The binder covered a largely helical surface of an SCP2 domain-containing protein from Bacillales. Small and aliphatic side chains made up much of this surface, alongside a stretch of helix bearing polar groups and a tyrosine, with loops at the edges. The design was an 86-residue minibinder that laid two helices across it.

Target sequence: MINVSVEATLVELAQKIKANPKPIRGFFAVYHFVLGGEENGTYEIKFGNDEATYRLGITEQAGCTLELSGENFIKLVQGTLNPAAALVTGKLKIKGDMGLSLKLQTLLYSYQTSSLRAGNE

Starting binder sequence: MESEEEEEEREIEEKIETIKVLIEYIRELKKYGPEEIADNVAEDPEEAEELVRMFEKMLDEHLEILEKELIKLRKELKRMRRRRRQ

Predicted complex (target, then binder):
Amino acid sequence: MINVSVEATLVELAQKIKANPKPIRGFFAVYHFVLGGEENGTYEIKFGNDEATYRLGITEQAGCTLELSGENFIKLVQGTLNPAAALVTGKLKIKGDMGLSLKLQTLLYSYQTSSLRAGNE
Amino acid sequence: MESEEEEEEREIEEKIETIKVLIEYIRELKKYGPEEIADNVAEDPEEAEELVRMFEKMLDEHLEILEKELIKLRKELKRMRRRRRQ
């Protein structure tokens, strides 16, 4: 079951952010990730107060909604999914503020480089 | 409500609009995003320099993919509109 992988990915991201909140300092935003496939459901991720929190289910309106499979969500967070290619092929759909979608990419990139990507792509 | 061709045309129009907006945002991000990345890792100048380089390369790659798709979709839309008018 991939559900553990989605939750594990979110736990790891939240821990990285807590350990180094600098990339999200002063950033307040709500994202919805509408996941399909075996891990269907909507995750709400909130950035604010130098942390990111997440939950399954919606409590408020999001500035940006991303629709993709659970597998591709894991790849997106881990930096192994090319978002432009995914958008072109229909594997990713983006609704709302496109600036927030790009800000998400920037902050995820800031957390991937020293331990997970070791230089060359 | 509409034919399959009309729905397909609308879907292409929406994808074109989304891609146009993303291209504009990426061009804007290229102007200030590198400095934001560098500030995020300022305590390690070598890491900051590497991250900025990789970030700029990533943005250029994203633009290339999106710009090519935009051209392709615009051609497809023009062909579909011609068929509907005939």
């Amino acid at each position: 079951m991939i559900n553990v992988s989605v939750e594990a990915t979110l736990v790891e991201l939240a821990q990285k952010i807590k350990a180094n909140p600098k990339p999200i300092r002063g950033f307040f935003a709500v994202y919805h990730f509408v996941l399909g496939g075996e891990e269907n459901g909507t995750y709400e991720i909130k950035f604010g107060n130098d942390e990111a929190t997440y939950r399954l289910g919606i409590t408020e309106q999001a500035g940006c909604t991303l629709e993709l499979s659970g597998e591709n969500f894991i790849k997106l967070v881990q930096g192994t999914l090319n978002p432009a290619a995914a958008l072109v092929t229909g594997k990713l759909k983006i609704k709302g503020d496109m600036g927030l979608s790009l800000k998400l990419q920037t902050l995820l990139y800031s957390y991937q480089t020293s331990s997970l990507r070791a230089g060359n792509e | 409500m509409e034919s399959e061709e009309e729905e397909e045309e609308r879907e292409i129009e929406e994808k074109i609009e989304t891609i146009k907006v993303l291209i504009e945002y990426i061009r804007e991000l290229k102007k200030y995003g590198p400095e934001e990345i560098a500030d995020n890792v300022a305590e390690d100048p070598e890491e900051a320099e590497e991250l900025v380089r990789m970030f700029e390369k990533m943005l250029d790659e994203h633009l290339e993919i999106l710009e090519k798709e935009l051209i392709k979709l615009r051609k497809e839309l023009k062909r579909m509109r011609r068929r509907r008018r005939q």

Every structure here was generated by a model, and the effects on binding were predicted from those interfaces rather than measured. Each mutant was built on the running best and compared with it. All mutations were in the binder.

## Mutant 1

Methionine in place of Leu29, alanine in place of Glu36 and methionine in place of Leu51 gave a poorer predicted binder. In the first helix, Leu29 had grazed the target's Leu102 and Thr106, and Glu36 had formed a salt bridge with its Lys103. Leu51, in the second helix, had rested on target Thr113. Alanine could not keep the salt bridge, but the mutant had no reliable placement, leaving the cause open.

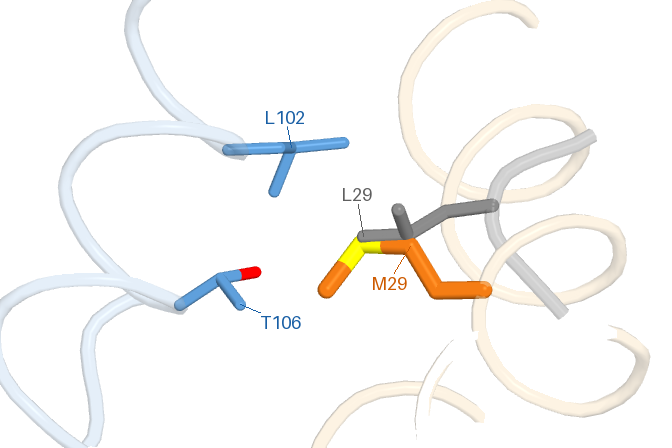
Methionine in place of Leu29 near Leu102 and Thr106, with the old side chain gray, the new one orange and target residues blue. Only one of the repeated predictions is pictured each time, with dashes for its possible hydrogen bonds; the discussion ignores those that don't recur across predictions.

## Mutant 2

With isoleucine in place of Thr18, glutamate in place of Asn40 and glutamate in place of Ala42, the predicted effect was negative. Asn40 had touched target Pro23 and hydrogen-bonded to Ser110, while Thr18 and Ala42 had only brushed target Met98 and Lys22, respectively. The model could not settle on a pose, so nothing showed whether the new acids could pair with that lysine.

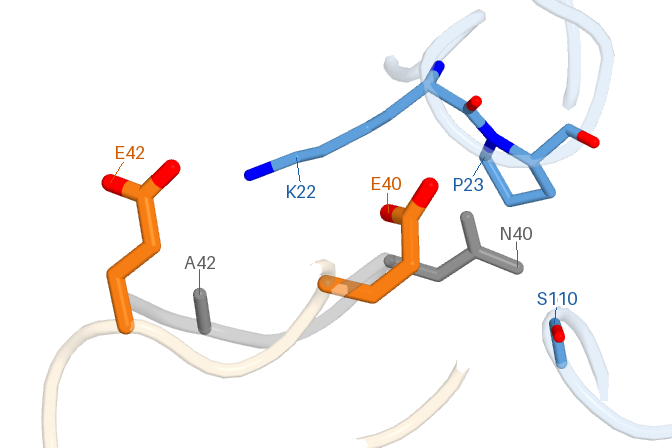
Glutamate in place of both Asn40 and Ala42, overlaid on the earlier pose near target Lys22, Pro23 and Ser110.

## Mutant 3

Glutamate in place of Tyr25 and phenylalanine in place of Leu66 were together expected to hurt. The tyrosine had covered target Met98, Gly99 and Leu102, and the leucine had met Ala84. One site lost an aromatic ring and the other gained one, and with the binder's placement uncertain, neither could be singled out.

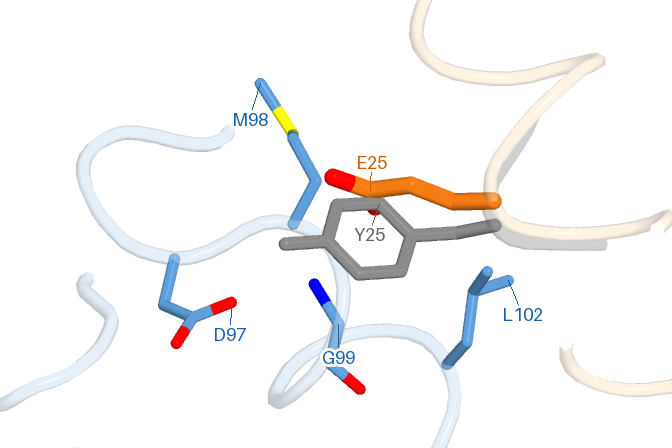
Glutamate in place of Tyr25 beside target Met98, Gly99 and Leu102.

## Mutant 4

Glutamine in place of Asn40 and glutamate in place of His62 made the modelled interaction much stronger. Gln40 gave up the hydrogen bond to target Ser110 but lay against Lys22 as well as Pro23. Glu62, in the second helix, kept histidine's contact with target Ala84 and added a hydrogen bond to Gln105. A carboxylate is a good acceptor for a glutamine amide, so this bond plausibly contributed, although the two mutations were not separated.

Elsewhere, binder Ile37 reached target Tyr109 and Glu36 lost its salt bridge. This mutant became the running best.

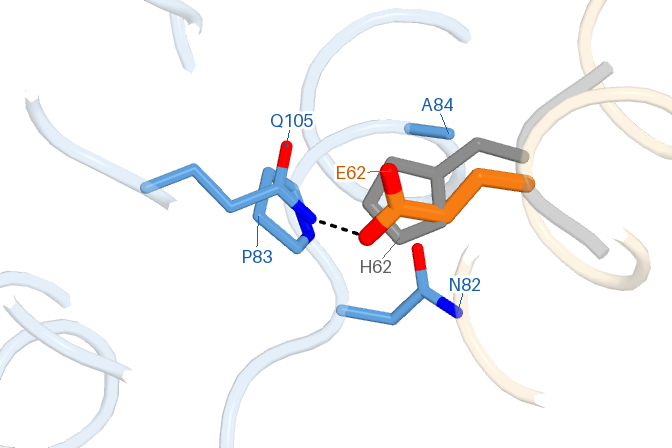
Glutamate in place of His62 near target Pro83, Ala84 and Gln105.

## Mutant 5

The predicted effect of histidine in place of Ile26 and arginine in place of Leu51 was positive. His26 lay on target Leu102, as isoleucine had. Position 51 traded its contact with target Thr113 for a backbone hydrogen bond with Tyr109. A long, polar side chain may suit this spot, where the target's helix gives way to a loop. Both mutations were carried forward.

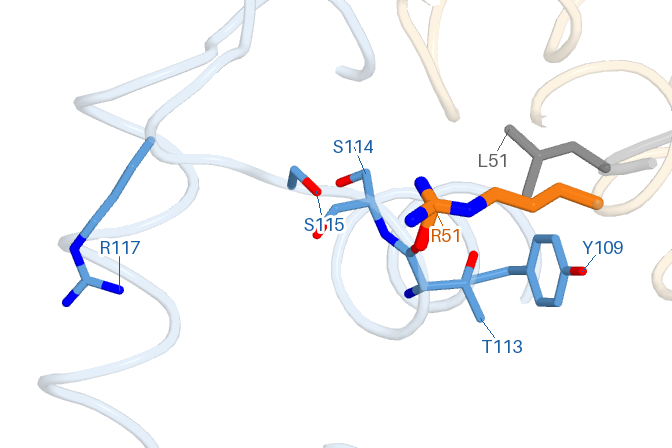
Arginine in place of Leu51 near target Tyr109, Thr113 and Ser114.

## Mutant 6

Isoleucine in place of Glu43, leucine in place of Met54 and tryptophan in place of Ile65 produced a far poorer predicted binder. Glu43, in the loop, had lacked a steady partner, and Met54 had only skimmed target Tyr109. Ile65 had sat against target Ala84 and Ala85, where an indole may have been too bulky, though no dependable pose emerged to check this.

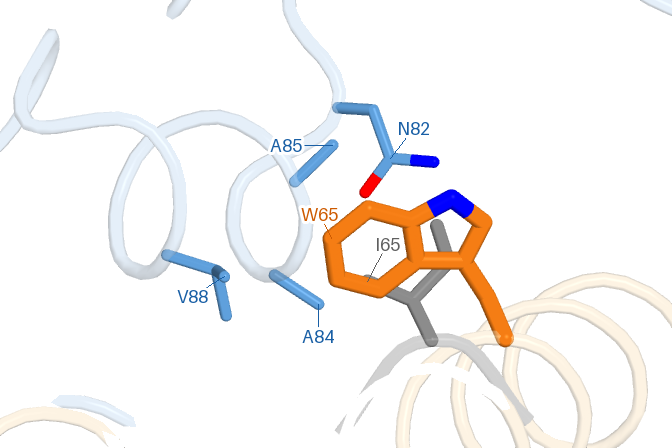
Tryptophan in place of Ile65 beside target Ala84, Ala85 and Val88.

## Mutant 7

The modelled interaction became much weaker with lysine in place of Glu62 and phenylalanine in place of Leu66. Both original residues had touched target Ala84, and Glu62 had also bonded to Gln105. Lysine reversed the charge and could not accept that hydrogen bond. This was a possible cause, but the binder could not be placed with confidence.

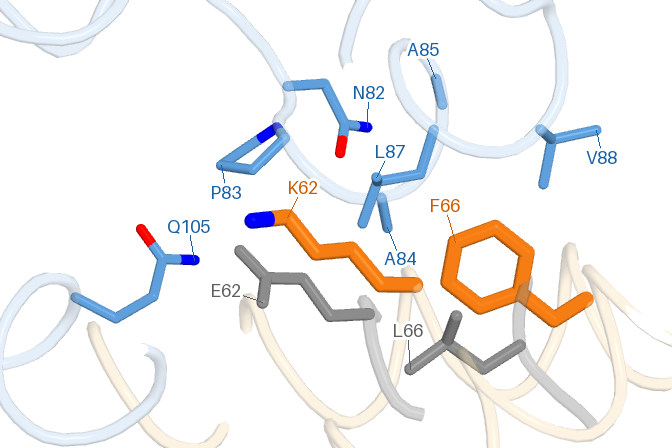
Lysine in place of Glu62 and phenylalanine in place of Leu66 near target Ala84, Val88 and Gln105.

## Mutant 8

Valine in place of His26 and serine in place of Glu62 had a strongly negative predicted effect. Valine hardly reached target Leu102. Serine hydrogen-bonded to target Asn82 but lost both Ala84 and Gln105, suggesting that the shorter side chains could not span the gap. Binder Ile37 and Arg51 also lost interactions with target Tyr109.

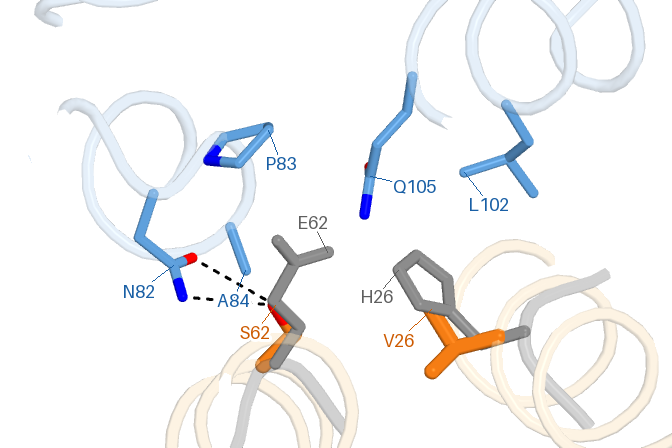
Serine in place of Glu62 and valine in place of His26 near target Asn82, Ala84, Leu102 and Gln105.

## Mutant 9

Glutamine in place of Glu9, glutamate in place of Tyr25 and phenylalanine in place of Val41 yielded a better predicted binder. Position 9 made no lasting contact in either form. Glu25 covered target Met98, Gly99 and Leu102 just as tyrosine had, so the ring was evidently dispensable, despite mutant 3. Phe41 kept valine's contact with target Ser110 but not Tyr109.

Binder Ile19 newly met target Leu87, a hydrophobic pairing that may have helped. All three mutations entered the running best.

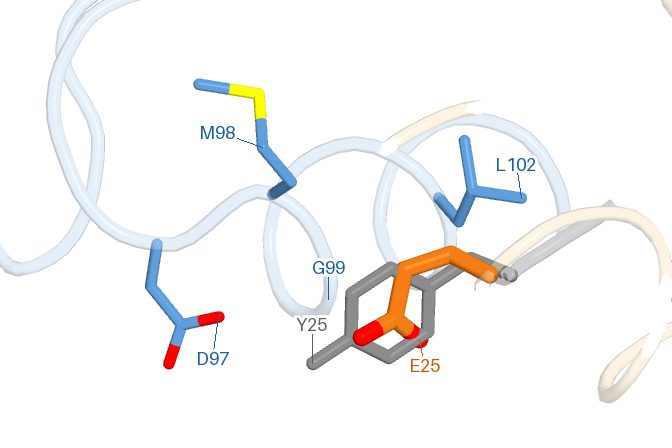
Glutamate in place of Tyr25 with target Asp97, Met98, Gly99 and Leu102.

## Mutant 10

Proline in place of Gln40, lysine in place of Arg51 and aspartate in place of Glu62 weakened the modelled interaction. Proline lost touch with target Lys22 and Pro23, and neighboring binder Asp39 lost its backbone hydrogen bond to that lysine. Lys51 still bonded to target Tyr109 but exchanged the Gln112 backbone for that of Ser110. Asp62 retained Ala84 and the Gln105 bond. The clearest losses thus lay around the proline, which may have distorted the end of the first helix.

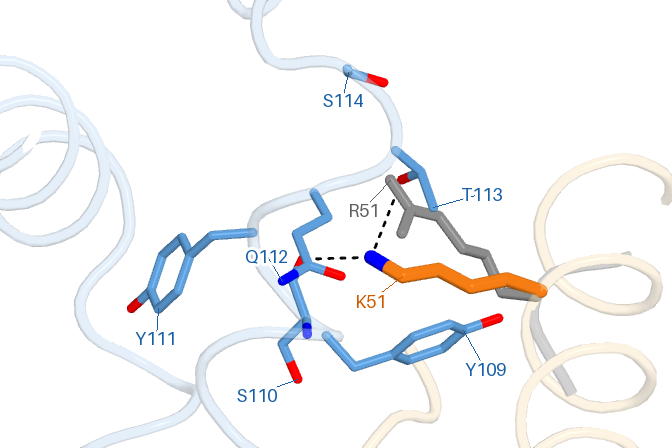
Lysine in place of Arg51 near target Tyr109, Ser110, Gln112 and Thr113.

## Mutant 11

Proline in place of Met58 and phenylalanine in place of Ile65 were expected to hurt greatly. Met58 had lightly touched target Tyr109, while Ile65 had fitted against Ala84, Ala85 and Val88. No convincing pose was found. A proline could have kinked the second helix, or the ring could have crowded the alanines.

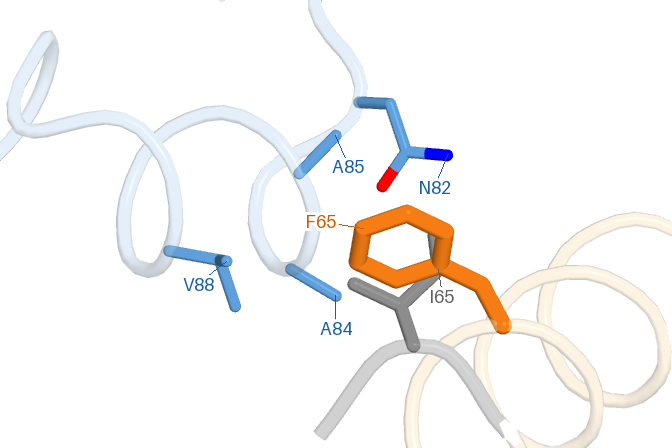
Phenylalanine in place of Ile65 beside target Ala84, Ala85 and Val88.

## Mutant 12

Valine in place of Leu22 and arginine in place of Glu62 made for a much poorer predicted binder. Binder position 22 switched from target Met98 to Leu87. Arg62 lay on target Pro83 and Ala84 without bonding to Gln105, consistent with a need for an acceptor there. Binder Thr18, Ile19 and Ile65 each lost a contact too, so the damage was widespread.

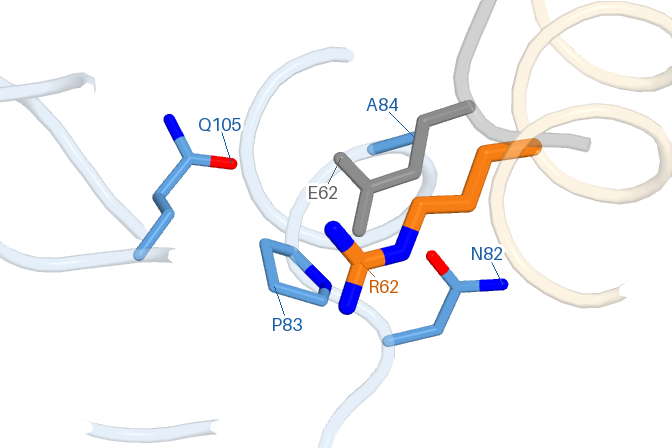
Arginine in place of Glu62 near target Pro83, Ala84 and Gln105.

## Mutant 13

The predicted effect was sharply negative for leucine in place of Glu25, glycine in place of Asp39 and lysine in place of Glu69. Asp39 had held target Lys22 through a salt bridge and a backbone hydrogen bond. Glu25 had covered target Met98, Gly99 and Leu102, and Glu69 had leaned on Val88. Glycine removed the salt-bridging group and may have loosened the helix, but the pose was too uncertain to assign blame.

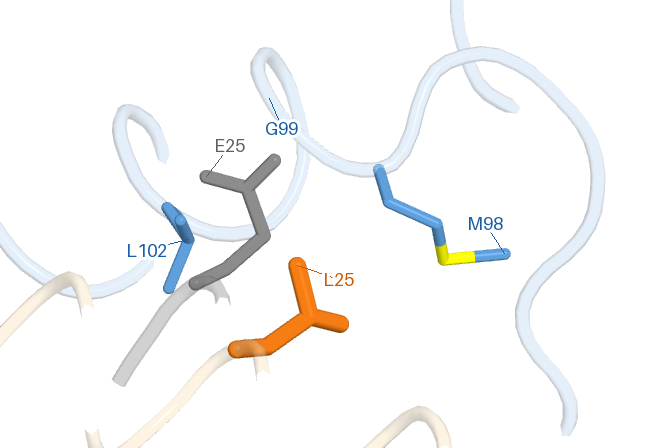
Leucine in place of Glu25 beside target Met98, Gly99 and Leu102.

## Mutant 14

Valine in place of Glu24 and glycine in place of Glu69 were expected to help. Position 24 stayed clear of the target, and glycine kept only a trace of glutamate's contact with target Val88. The gains lay elsewhere: binder Thr18 met target Leu87, Met58 met Tyr109, and Glu62 met Pro83. Removing a charged side chain beside the nonpolar Val88 may have let the helices settle more snugly. This became the running best.

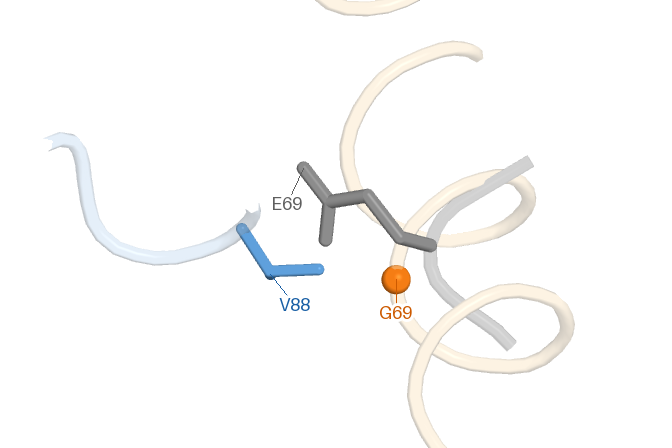
Glycine in place of Glu69 next to target Val88.

## Mutant 15

With glutamine in place of Arg10, alanine in place of Ile19 and phenylalanine in place of Leu29, the modelled interaction got weaker. Position 10 had no steady partner before or after. Phe29 added target Thr106 to its Leu102 contact, but Ala19 scarcely reached Leu87, and binder Lys15 lost its packing and hydrogen bond at target Val88. Those losses apparently outweighed the ring's extra coverage.

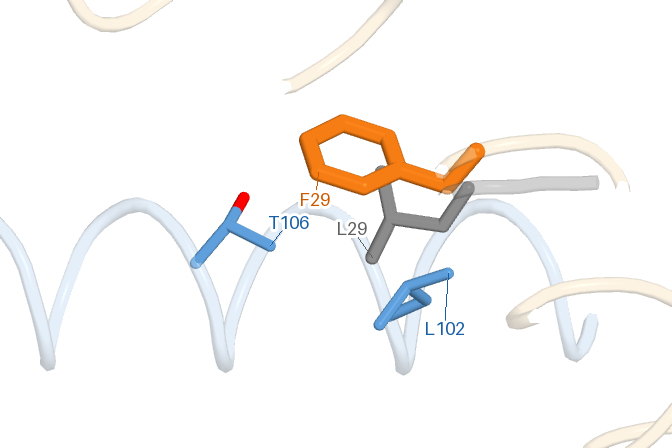
Phenylalanine in place of Leu29 near target Leu102 and Thr106.

## Mutant 16

Methionine in place of Ile37 and valine in place of Glu62 were expected to hurt considerably. Met37 preserved the contact with target Tyr109. Val62 kept target Ala84 but lost Pro83 and the Gln105 hydrogen bond, making it the likelier cause. Binder His26 picked up a bond to Gln105, which seemingly did not compensate.

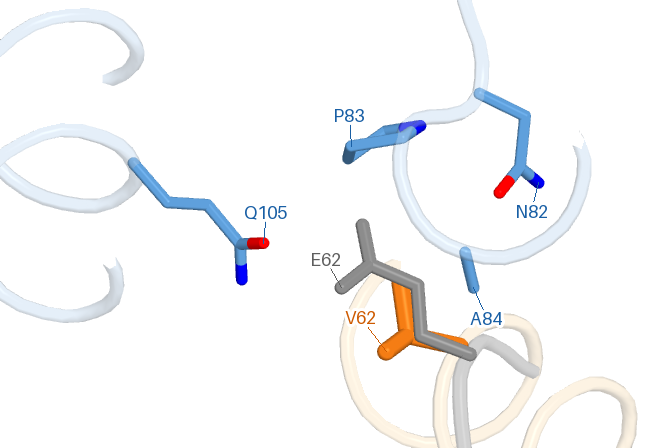
Valine in place of Glu62 near target Pro83, Ala84 and Gln105.

## Mutant 17

Arginine in place of Glu7 and aspartate in place of Glu43 left predicted binding about the same. Neither position engaged the target consistently, before or after, which probably explained the indifference. Binder Met58 slipped off target Tyr109 at no evident cost. The running best was retained.

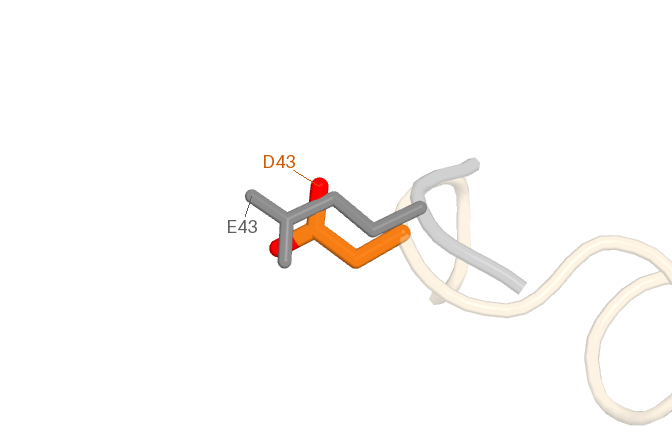
Aspartate in place of Glu43, with no target residue close enough to be drawn.

## Mutant 18

Alanine in place of Ile19 and phenylalanine in place of Leu66 had a negative predicted effect. Ala19 lost target Leu87 altogether, while Phe66 extended beyond Ala84 onto Leu87 and Val88. As in mutant 15, a ring's wider coverage did not appear to make up for trimming Ile19, though neither mutation was tested alone.

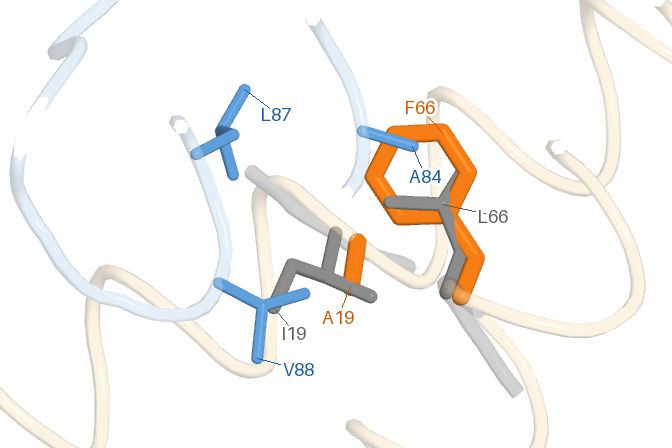
Phenylalanine in place of Leu66 and alanine in place of Ile19 near target Ala84, Leu87 and Val88.

## The overall best

Mutant 14 finished as the best design, a far better predicted binder than the start, with a confidently modelled interface. It combined the mutations of mutants 4, 5, 9 and 14.

Final binder sequence: MESEEEEEQREIEEKIETIKVLIVEHRELKKYGPEEIADQFAEDPEEAEERVRMFEKMLDEELEILEKGLIKLRKELKRMRRRRRQ

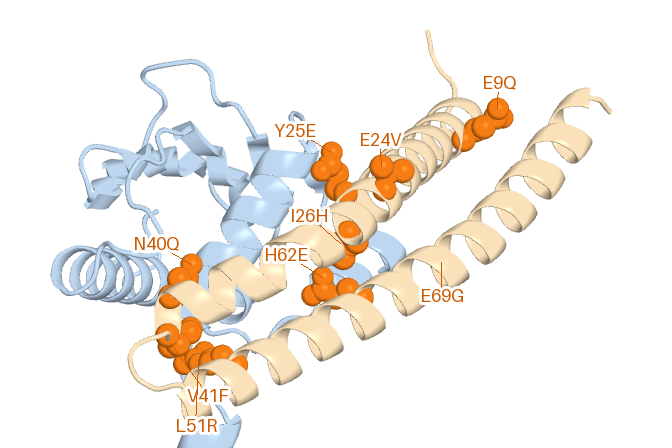
The whole final complex, with the target pale blue, the binder pale orange and side chains that differed from the start as orange spheres.

## What this target wanted

The predictions favored glutamate at binder position 62, lying on target Pro83 and Ala84 and hydrogen-bonding to Gln105. Every mutant with lysine, arginine, serine or valine there fared far worse. Aspartate kept the bond, though in a poorer predicted binder.

They also favored aliphatic side chains over the target's nonpolar surface: binder Ile19 on Leu87, Val21 and Leu22 on Met98, Leu29 on Leu102, and Ile65 and Leu66 at Ala84. Binder Ile37, Phe55 and Met58 surrounded target Tyr109. Polar residues served at the edges, with binder Arg51 bonding to the backbone of Tyr109 and Gln112, Lys15 to that of Val88, and Asp39 and Gln40 meeting the target's Lys22–Pro23 loop.

The models argued against aromatic rings at binder positions 65 and 66, alanine at 19, and proline at 40 or 58. Because mutations always came in groups, these were patterns across mutants rather than isolated effects.